Researcher: The target is a DUF306 domain-containing protein from an unclassified Pseudonocardia.

Target sequence: MTTTPADLTGRWVPADGTAQGRAFAELADGGGWTGSDGCNRLRGTWSAGPGGAFAGTCGPTTRMACENVPIGRWFECAATAVVERDVLVLRDGAGTELARMVRGGAPGR

Starting minibinder sequence: GEPKYVKEFREVLKEYIPDVKNVEAELEGEFLFVEFEYKGELYGAINSPDPNKVRSDLNLSKELKEKLKEIKIEVLKENGIIQ

Structure prediction before any mutation:
């Protein structure tokens, strides 16, 4: 099974529809990502390697309370990221599923 | 160059909180993000899905909130997000 870095780039939203699309992550080719937890702007780094290996960081954020979706924590805790049939599945080092994400539309600019 | 509204947010925030630094704003879809640094900490403003509401993790005066809301509404109208 080979999820490549190119398979991960682009926009992802929670698969369960949480935050009605206002929560998202946008992964860039250069190893950066940006997004939102629903009300706070998120940003960080990501990298991918053999066997679905994944490492992510989340930089400083504002801390407004809302229906927060913990995308930053998912990326910080994830040890693997695998895309199957357009679903991104993030798992920690013990193999426990952290989240499922699906492709989101382009930013509304 | 930066969108006009970034300068407008910066000017209003600086007027009411002269020590603010690094004011940034971005319209992502229908959601307007405004962030700034104050006394070494990162704060947000305007980060509410309700177009008539200002949300912030810094305690803002009522007058400042009203001015920020005015800019938010104008930005949303100019971008066709609200009537």
């Amino acid at each position: 099974m080979t999820t490549t870095p190119a398979d991960l780039t682009g926009r992802w939203v929670p698969a369960d529809g949480t935050a009605q699309g206002r929560a998202f992550a946008e992964l860039a080719d250069g190893g950066g990502w940006t997004g939102s937890d629903g009300c706070n702007r998120l940003r960080g780094t990501w990298s991918a390697g053999p066997g679905g290996a994944f490492a992510g960081t989340c930089g400083p954020t504002t801390r407004m309370a809302c229906e927060n979706v913990p995308i930053g924590r998912w990326f910080e805790c994830a040890a693997t990221a695998v895309v199957e049939r357009d679903v991104l599945v993030l798992r920690d080092g013990a193999g426990t599923e952290l989240a499922r994400m699906v492709r989101g539309g382009a930013p509304g600019r | 160059g930066e969108p006009k509204y970034v300068k407008e947010f910066r000017e209003v925030l600086k007027e009411y909180i002269p020590d603010v630094k690094n004011v940034e704003a971005e319209l992502e879809g229908e959601f307007l993000f405004v962030e700034f640094e104050y006394k070494g900490e990162l704060y947000g403003a305007i980060n509410s899905p309700d177009p008539n509401k200002v949300r912030s993790d810094l305690n803002l005066s009522k007058e400042l909130k009203e001015k920020l809301k005015e800019i938010k509404i104008e930005v949303l109208k100019e971008n066709g997000i609200i009537q």

Modeller: All structures and binding effects here are model predictions, so experiments might show something different.

Researcher: The first step is Phe31→Val + Asp57→Tyr. On the binder's second strand, Phe31 grazes target Arg22, while loop residue Asp57 hydrogen-bonds to the backbone of target Arg63 and rests against Met64. Does the modelled complex tighten or loosen?

Modeller: It loosens, so the starting design remains the baseline. The variant has no reliable placement on the target. Losing the aspartate's hydrogen bond may matter, but the two replacements cannot be judged separately.

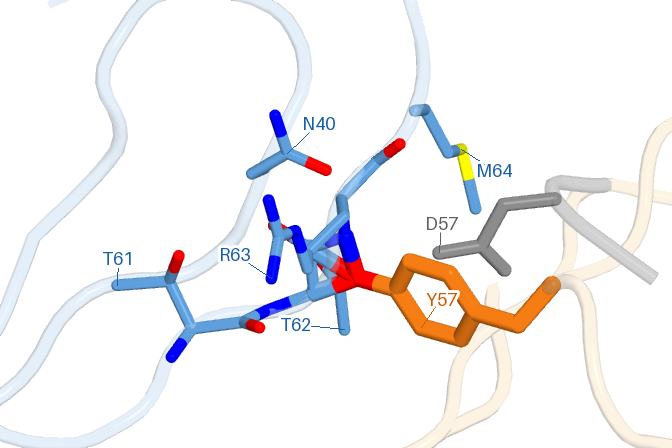
Asp57→Tyr is shown with target Asn40, Arg63 and Met64, with the old side chain gray, the new one orange and target residues blue. Here and below, any dashes link polar atoms that lie close in one sampled model; only those that persist from model to model count as bonds in the text.

Researcher: Glu30→Asp shortens a binder loop residue that has no stable target contact. How does predicted affinity compare with the baseline?

Modeller: The variant outperforms the baseline and takes its place. Asp30 brushes target Arg22, and binder Phe33 gains contact with target Asn40. The shorter acid may sit better beside the positive arginine, though that contact is marginal.

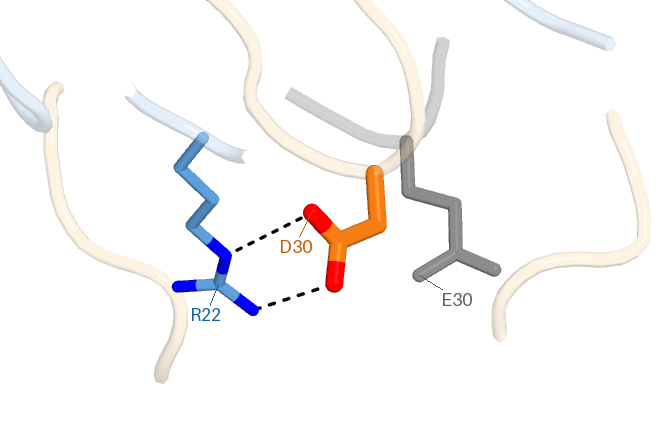
Glu30→Asp is shown with target Arg22.

Researcher: In the binder, second-strand Phe33 lies against target Ser36, Cys39, Asn40 and Arg41, and third-strand Leu42 against target Pro60, Thr61 and Thr62. Loop residue Arg55 meets target Met64 and hydrogen-bonds to the Ala65 backbone. After Phe33→Glu + Leu42→Glu + Arg55→Lys, is binding more or less avid?

Modeller: Far less avid, the prediction suggests, and the baseline stays. No dependable binding arrangement emerges. Putting charges where two hydrophobic side chains cover the target is probably costly, although the lysine could contribute too.

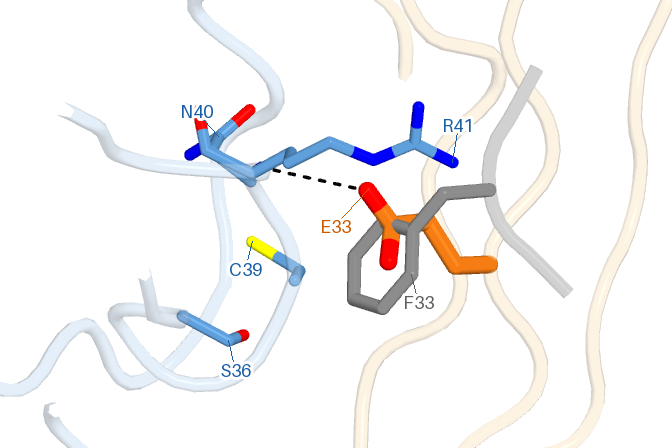
Phe33→Glu is shown with target Ser36, Cys39, Asn40 and Arg41.

Researcher: Phe33→Glu + Gly44→Pro changes the same phenylalanine and a third-strand glycine that skims target Thr62. Does this tighten or loosen the computed complex?

Modeller: It loosens it greatly, so neither replacement is kept. The binder's position is again uncertain. Loss of the aromatic ring is a shared suspect, but proline, lacking a backbone amide hydrogen, could also disrupt the strand.

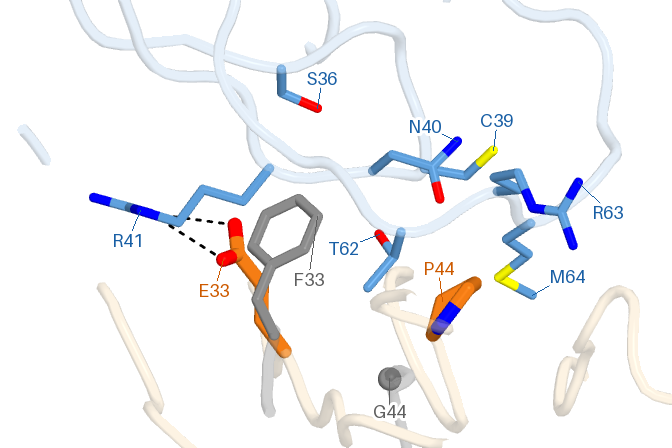
Phe33→Glu + Gly44→Pro is shown with target Ser36, Cys39, Arg41 and Thr62.

Researcher: Binder Glu26, on the first strand, forms a salt bridge with target Arg41, and loop residue Gly29 just reaches target Gly108. How does Glu26→Asp + Gly29→Gln compare with the baseline?

Modeller: It comes out ahead in predicted affinity, and both replacements carry forward. Asp26 keeps the salt bridge, while Gln29 lightly touches target Gly21. A shorter acid evidently suffices, but these similar contacts do not explain the gain.

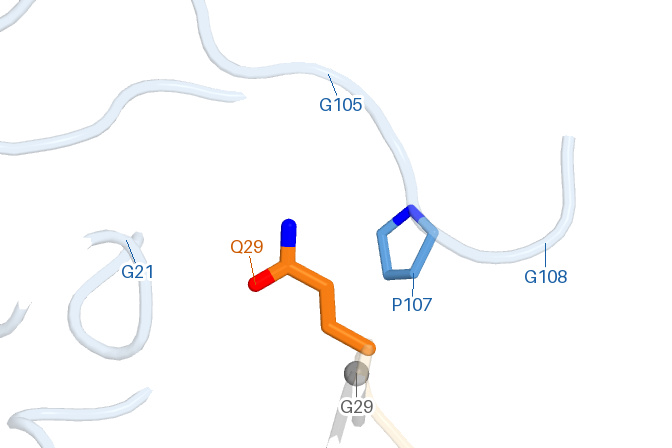
Gly29→Gln is shown with target Gly21, Gly105, Pro107 and Gly108.

Researcher: The binder's first-strand Glu28 pairs with target Arg11 and leans on Phe24, while binder Phe31 now lies against target Arg22 and Cys39. After Glu28→Asp + Phe31→Met, does it bind more or less avidly?

Modeller: More avidly in the model, making this the baseline. Asp28 retains both partners, and Met31 contacts target Arg22. Binder Phe33 loses target Asn40, and binder Arg55 loses its hydrogen bond to target Ala65, so those contacts appear dispensable. The shorter acid or the flexible methionine may fit better.

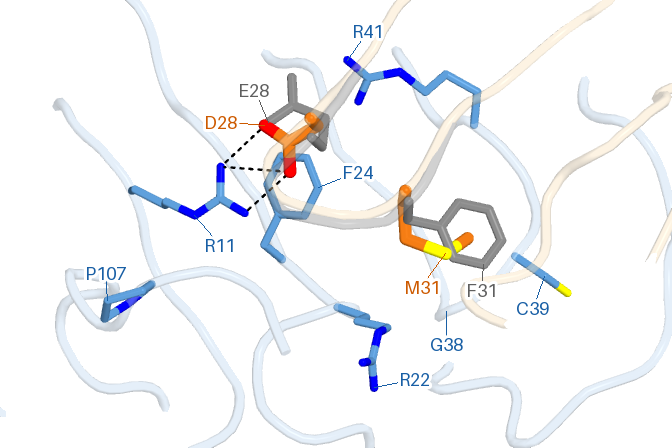
Glu28→Asp + Phe31→Met is shown with target Arg11, Arg22, Phe24 and Cys39.

Researcher: Asp57→Pro changes only the binder loop residue that engages the target's Arg63 backbone and Met64. Is the modelled complex tighter or looser?

Modeller: Much looser, so Asp57 stays. Proline makes no lasting target contact. An aspartate side chain can accept a hydrogen bond from a backbone amide, whereas proline's ring cannot, and its rigidity may also distort the loop.

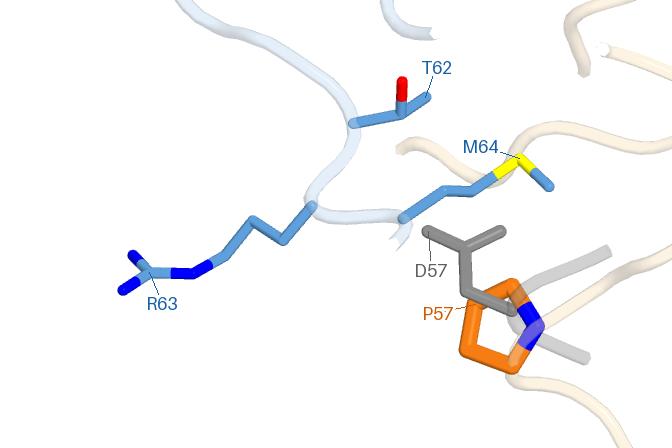
Asp57→Pro is shown with target Thr62, Arg63 and Met64.

Researcher: Glu8→Leu + Ile46→Ser alters the binder's first helix and a loop, at positions without persistent target contacts. How does the expected affinity compare?

Modeller: It exceeds the baseline's, and both replacements are kept. Neither new residue steadily touches the target, so contacts offer no explanation. An effect on the binder's own fold is possible.

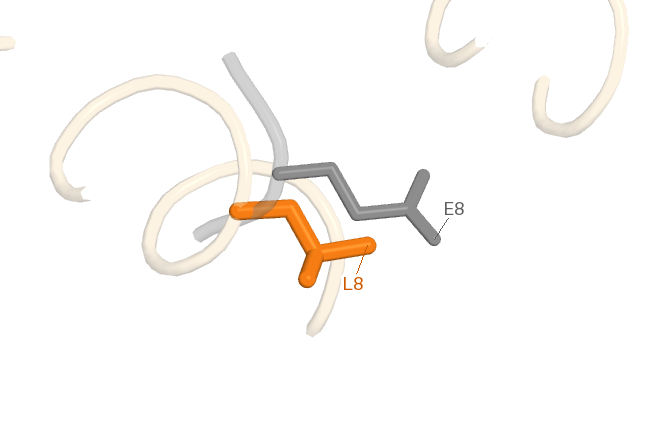
Glu8→Leu is shown, with no target residue near enough to draw.

Researcher: Asp57→Ile puts a branched hydrophobic side chain where the aspartate meets target Arg63 and Met64. Is binding more or less avid?

Modeller: Far less avid, by prediction, and the baseline holds. Ile57 has no consistent target partner, and binder Asn47 loses its contact with target Met64. Together with proline, this suggests the site needs a polar hydrogen-bond acceptor despite the neighbouring hydrophobic methionine.

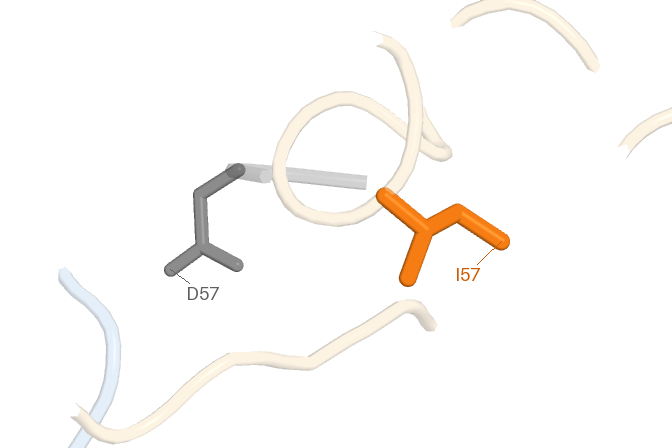
Asp57→Ile is shown with the old binder laid onto the new pose and no target residue near enough to draw.

Researcher: Binder Asp28 contacts target Arg11 and Phe24. Binder Asn47, in a loop, hydrogen-bonds to the target's Cys39 backbone and nestles against Cys39 and Met64. Does Asp28→Glu + Asn47→Ile tighten or loosen the computed complex?

Modeller: It loosens it, and the pair is dropped. Glu28 bridges to target Arg11 and Arg41 and still touches Phe24, but Ile47 makes no stable contact, and binder Arg55 loses target Met64. The loop's losses plausibly outweigh the added salt bridge, though neither replacement is isolated.

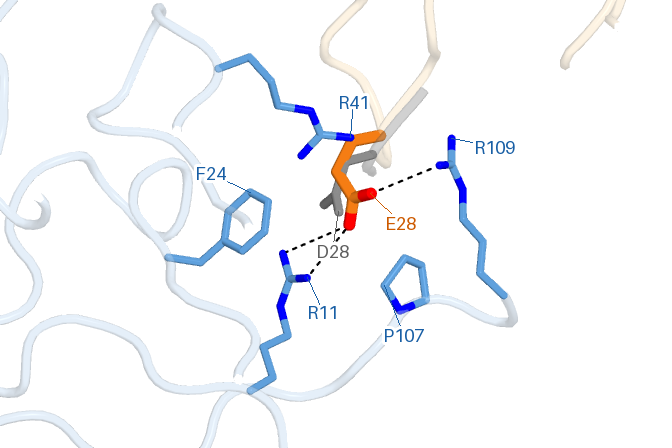
Asp28→Glu is shown with target Arg11, Phe24 and Arg41.

Researcher: Binder Phe33 covers target Ser36, Cys39 and Arg41, and binder loop residue Pro49 sits against target Arg22. How does Phe33→Gln + Pro49→Trp compare with the baseline?

Modeller: It falls far short in predicted affinity and is set aside. No trustworthy docking emerges. Even an uncharged polar residue may substitute poorly for phenylalanine's flat ring, or the bulky tryptophan may crowd the loop.

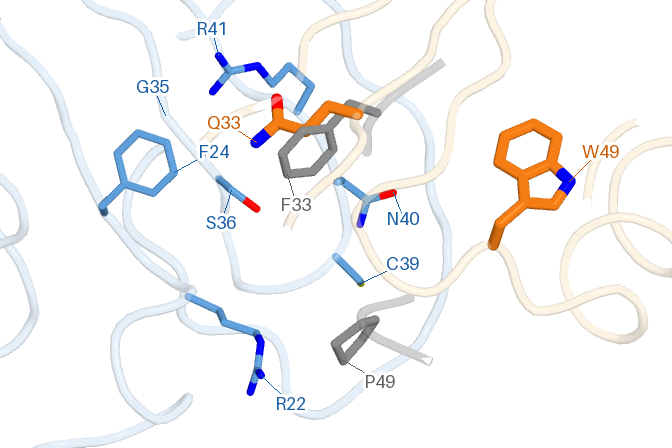
Phe33→Gln + Pro49→Trp is laid onto the earlier design's pose, with target Arg22, Ser36, Cys39 and Arg41.

Researcher: Lys4→Glu + Glu24→Lys + Leu76→Tyr changes the binder's first helix, first strand and second helix, respectively. None of the old residues maintains a target contact. Does it bind more or less avidly?

Modeller: More avidly, the model indicates, so all three join the baseline. Glu4 and Tyr76 make no steady contact, while Lys24 lies near target Arg43, a like charge. That should be unfavorable, so the contacts leave this improvement unexplained.

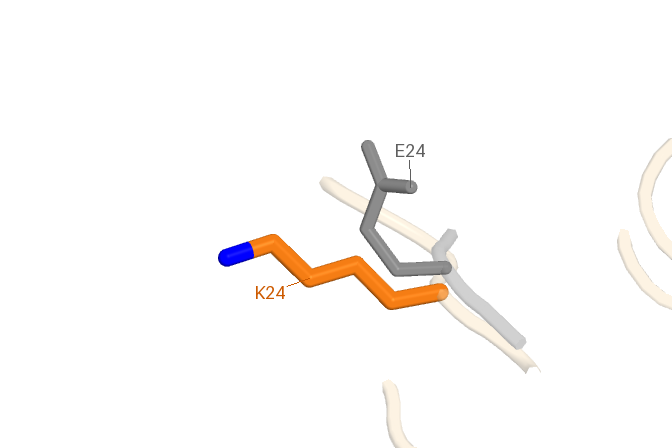
Glu24→Lys is shown, with no target residue near enough to draw.

Researcher: The binder's third-strand Tyr43 grazes target Thr62, and its Pro49 rests on target Arg22. Does Tyr43→Asp + Pro49→Glu tighten or loosen the modelled complex?

Modeller: It loosens it sharply, leaving the baseline unchanged. The placement is too uncertain to assign contacts. Offering the arginine an acid might seem attractive, but proline may be shaping the loop, and tyrosine may support the binder's fold.

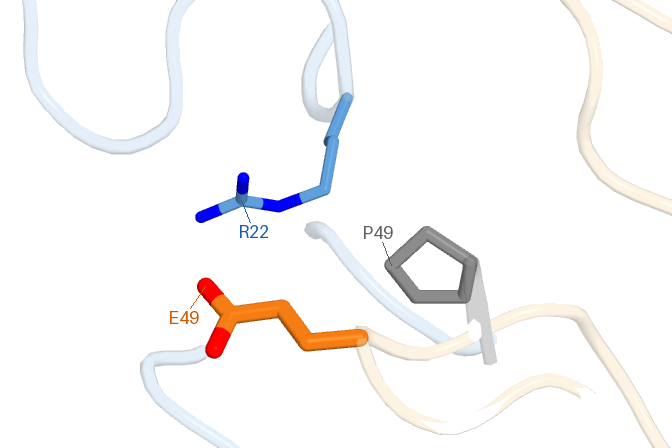
Pro49→Glu is shown with target Arg22.

Researcher: Asp28→Gln + Pro49→Gln + Ser56→Phe replaces the acid beside target Arg11 and Phe24, the proline against target Arg22, and a loop serine brushing target Met64. How does this step compare?

Modeller: Its computed affinity is far below the baseline's, so nothing carries forward. There is no convincing bound arrangement. Neutral glutamine cannot preserve the salt bridge to target Arg11, although either loop replacement could also be responsible.

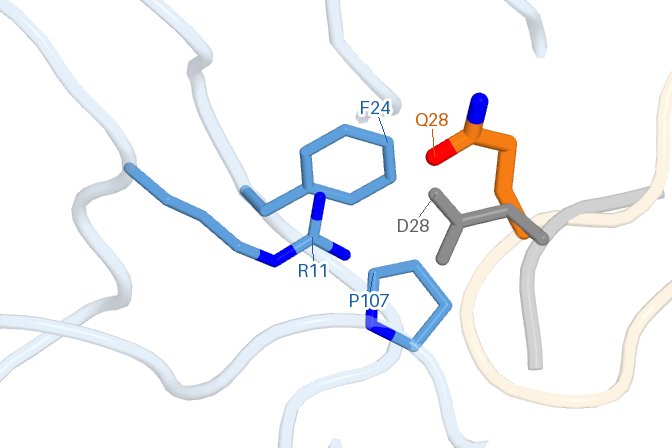
Asp28→Gln is shown with target Arg11, Phe24 and Pro107.

Researcher: Binder Glu35, on the second strand, forms a salt bridge with target Arg43, while binder Asn47 holds target Cys39 and Met64. After Glu35→Gln + Asn47→Val, is binding more or less avid?

Modeller: Much less avid in the prediction, and the baseline stands. Gln35 hydrogen-bonds to target Arg43 and touches Thr62, but Val47 has no steady partner. Binder Met31 and Phe33 pick up target Arg22 and Asn40, respectively, binder Arg55 loses target Cys39, and binder Asp28 nears the like-charged target Glu26. Losing both a salt bridge and a backbone hydrogen bond probably outweighs the added packing.

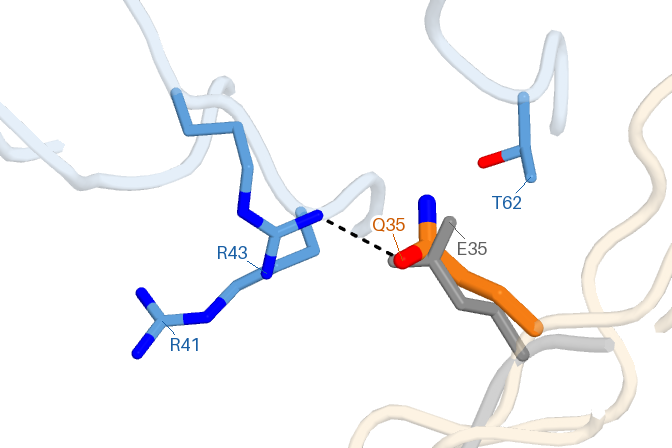
Glu35→Gln is shown with target Arg41, Arg43 and Thr62.

Researcher: Phe33→Glu + Arg55→Lys + Asp57→His replaces the ring over target Ser36, Cys39 and Arg41, the arginine against target Cys39 and Met64, and the acid at target Arg63 and Met64. Does the modelled complex tighten or loosen?

Modeller: It loosens greatly, and the baseline is retained. The binder cannot be placed with confidence. Disturbing the aromatic contact and the loop together is a likely cause, though only position 57 has been changed on its own.

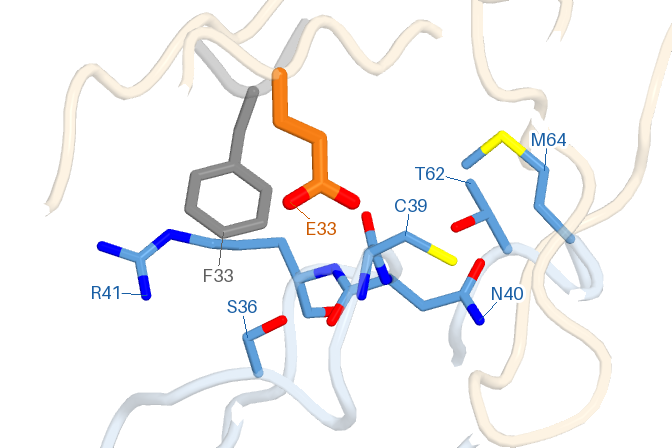
Phe33→Glu is laid onto the earlier design's pose, with target Ser36, Cys39, Asn40 and Arg41.

Researcher: Which design is best overall?

Modeller: The best combines Lys4→Glu + Glu8→Leu + Glu24→Lys + Glu26→Asp + Glu28→Asp + Gly29→Gln + Glu30→Asp + Phe31→Met + Ile46→Ser + Leu76→Tyr. It is predicted to bind far better than the start, with a confidently modelled interface.

Final sequence: GEPEYVKLFREVLKEYIPDVKNVKADLDQDMLFVEFEYKGELYGASNSPDPNKVRSDLNLSKELKEKLKEIKIEVYKENGIIQ

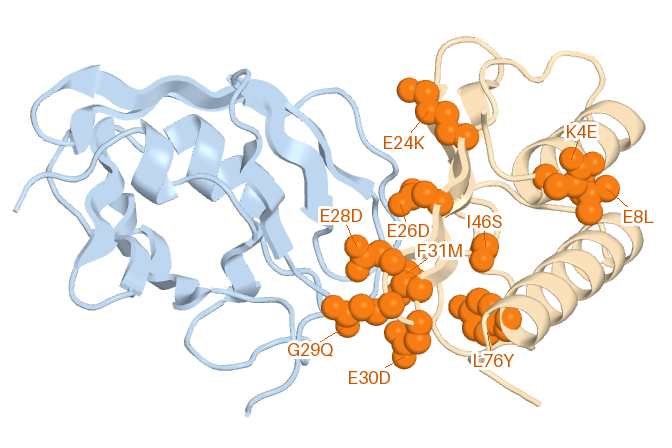
The whole final complex is shown with the target pale blue, the binder pale orange and side chains that differ from the start as orange spheres.

Researcher: What does this target want from a binder?

Modeller: The predictions favor acids facing its arginines: binder Asp26, Asp28, Asp30 and Glu35 pair with target Arg41, Arg11, Arg22 and Arg43, respectively. Aspartate suits the first three, though its advantage over glutamate is isolated only at position 30.

They also favor nonpolar packing, with the binder's aromatic Phe33 over target Ser36, Cys39 and Arg41, its Leu42 against target Pro60 and Thr61, and its Pro49 against target Arg22. The binder's small polar Asn47 and Asp57 hydrogen-bond to the target backbone at Cys39 and Arg63, and join binder Arg55 around target Met64.

The clearest thing to avoid is trading Asp57 for proline or isoleucine. Combined replacements also argue, less directly, against polar residues at binder position 33, branched hydrophobic ones at 47, removing Pro49, or neutralizing the acids at 28 and 35.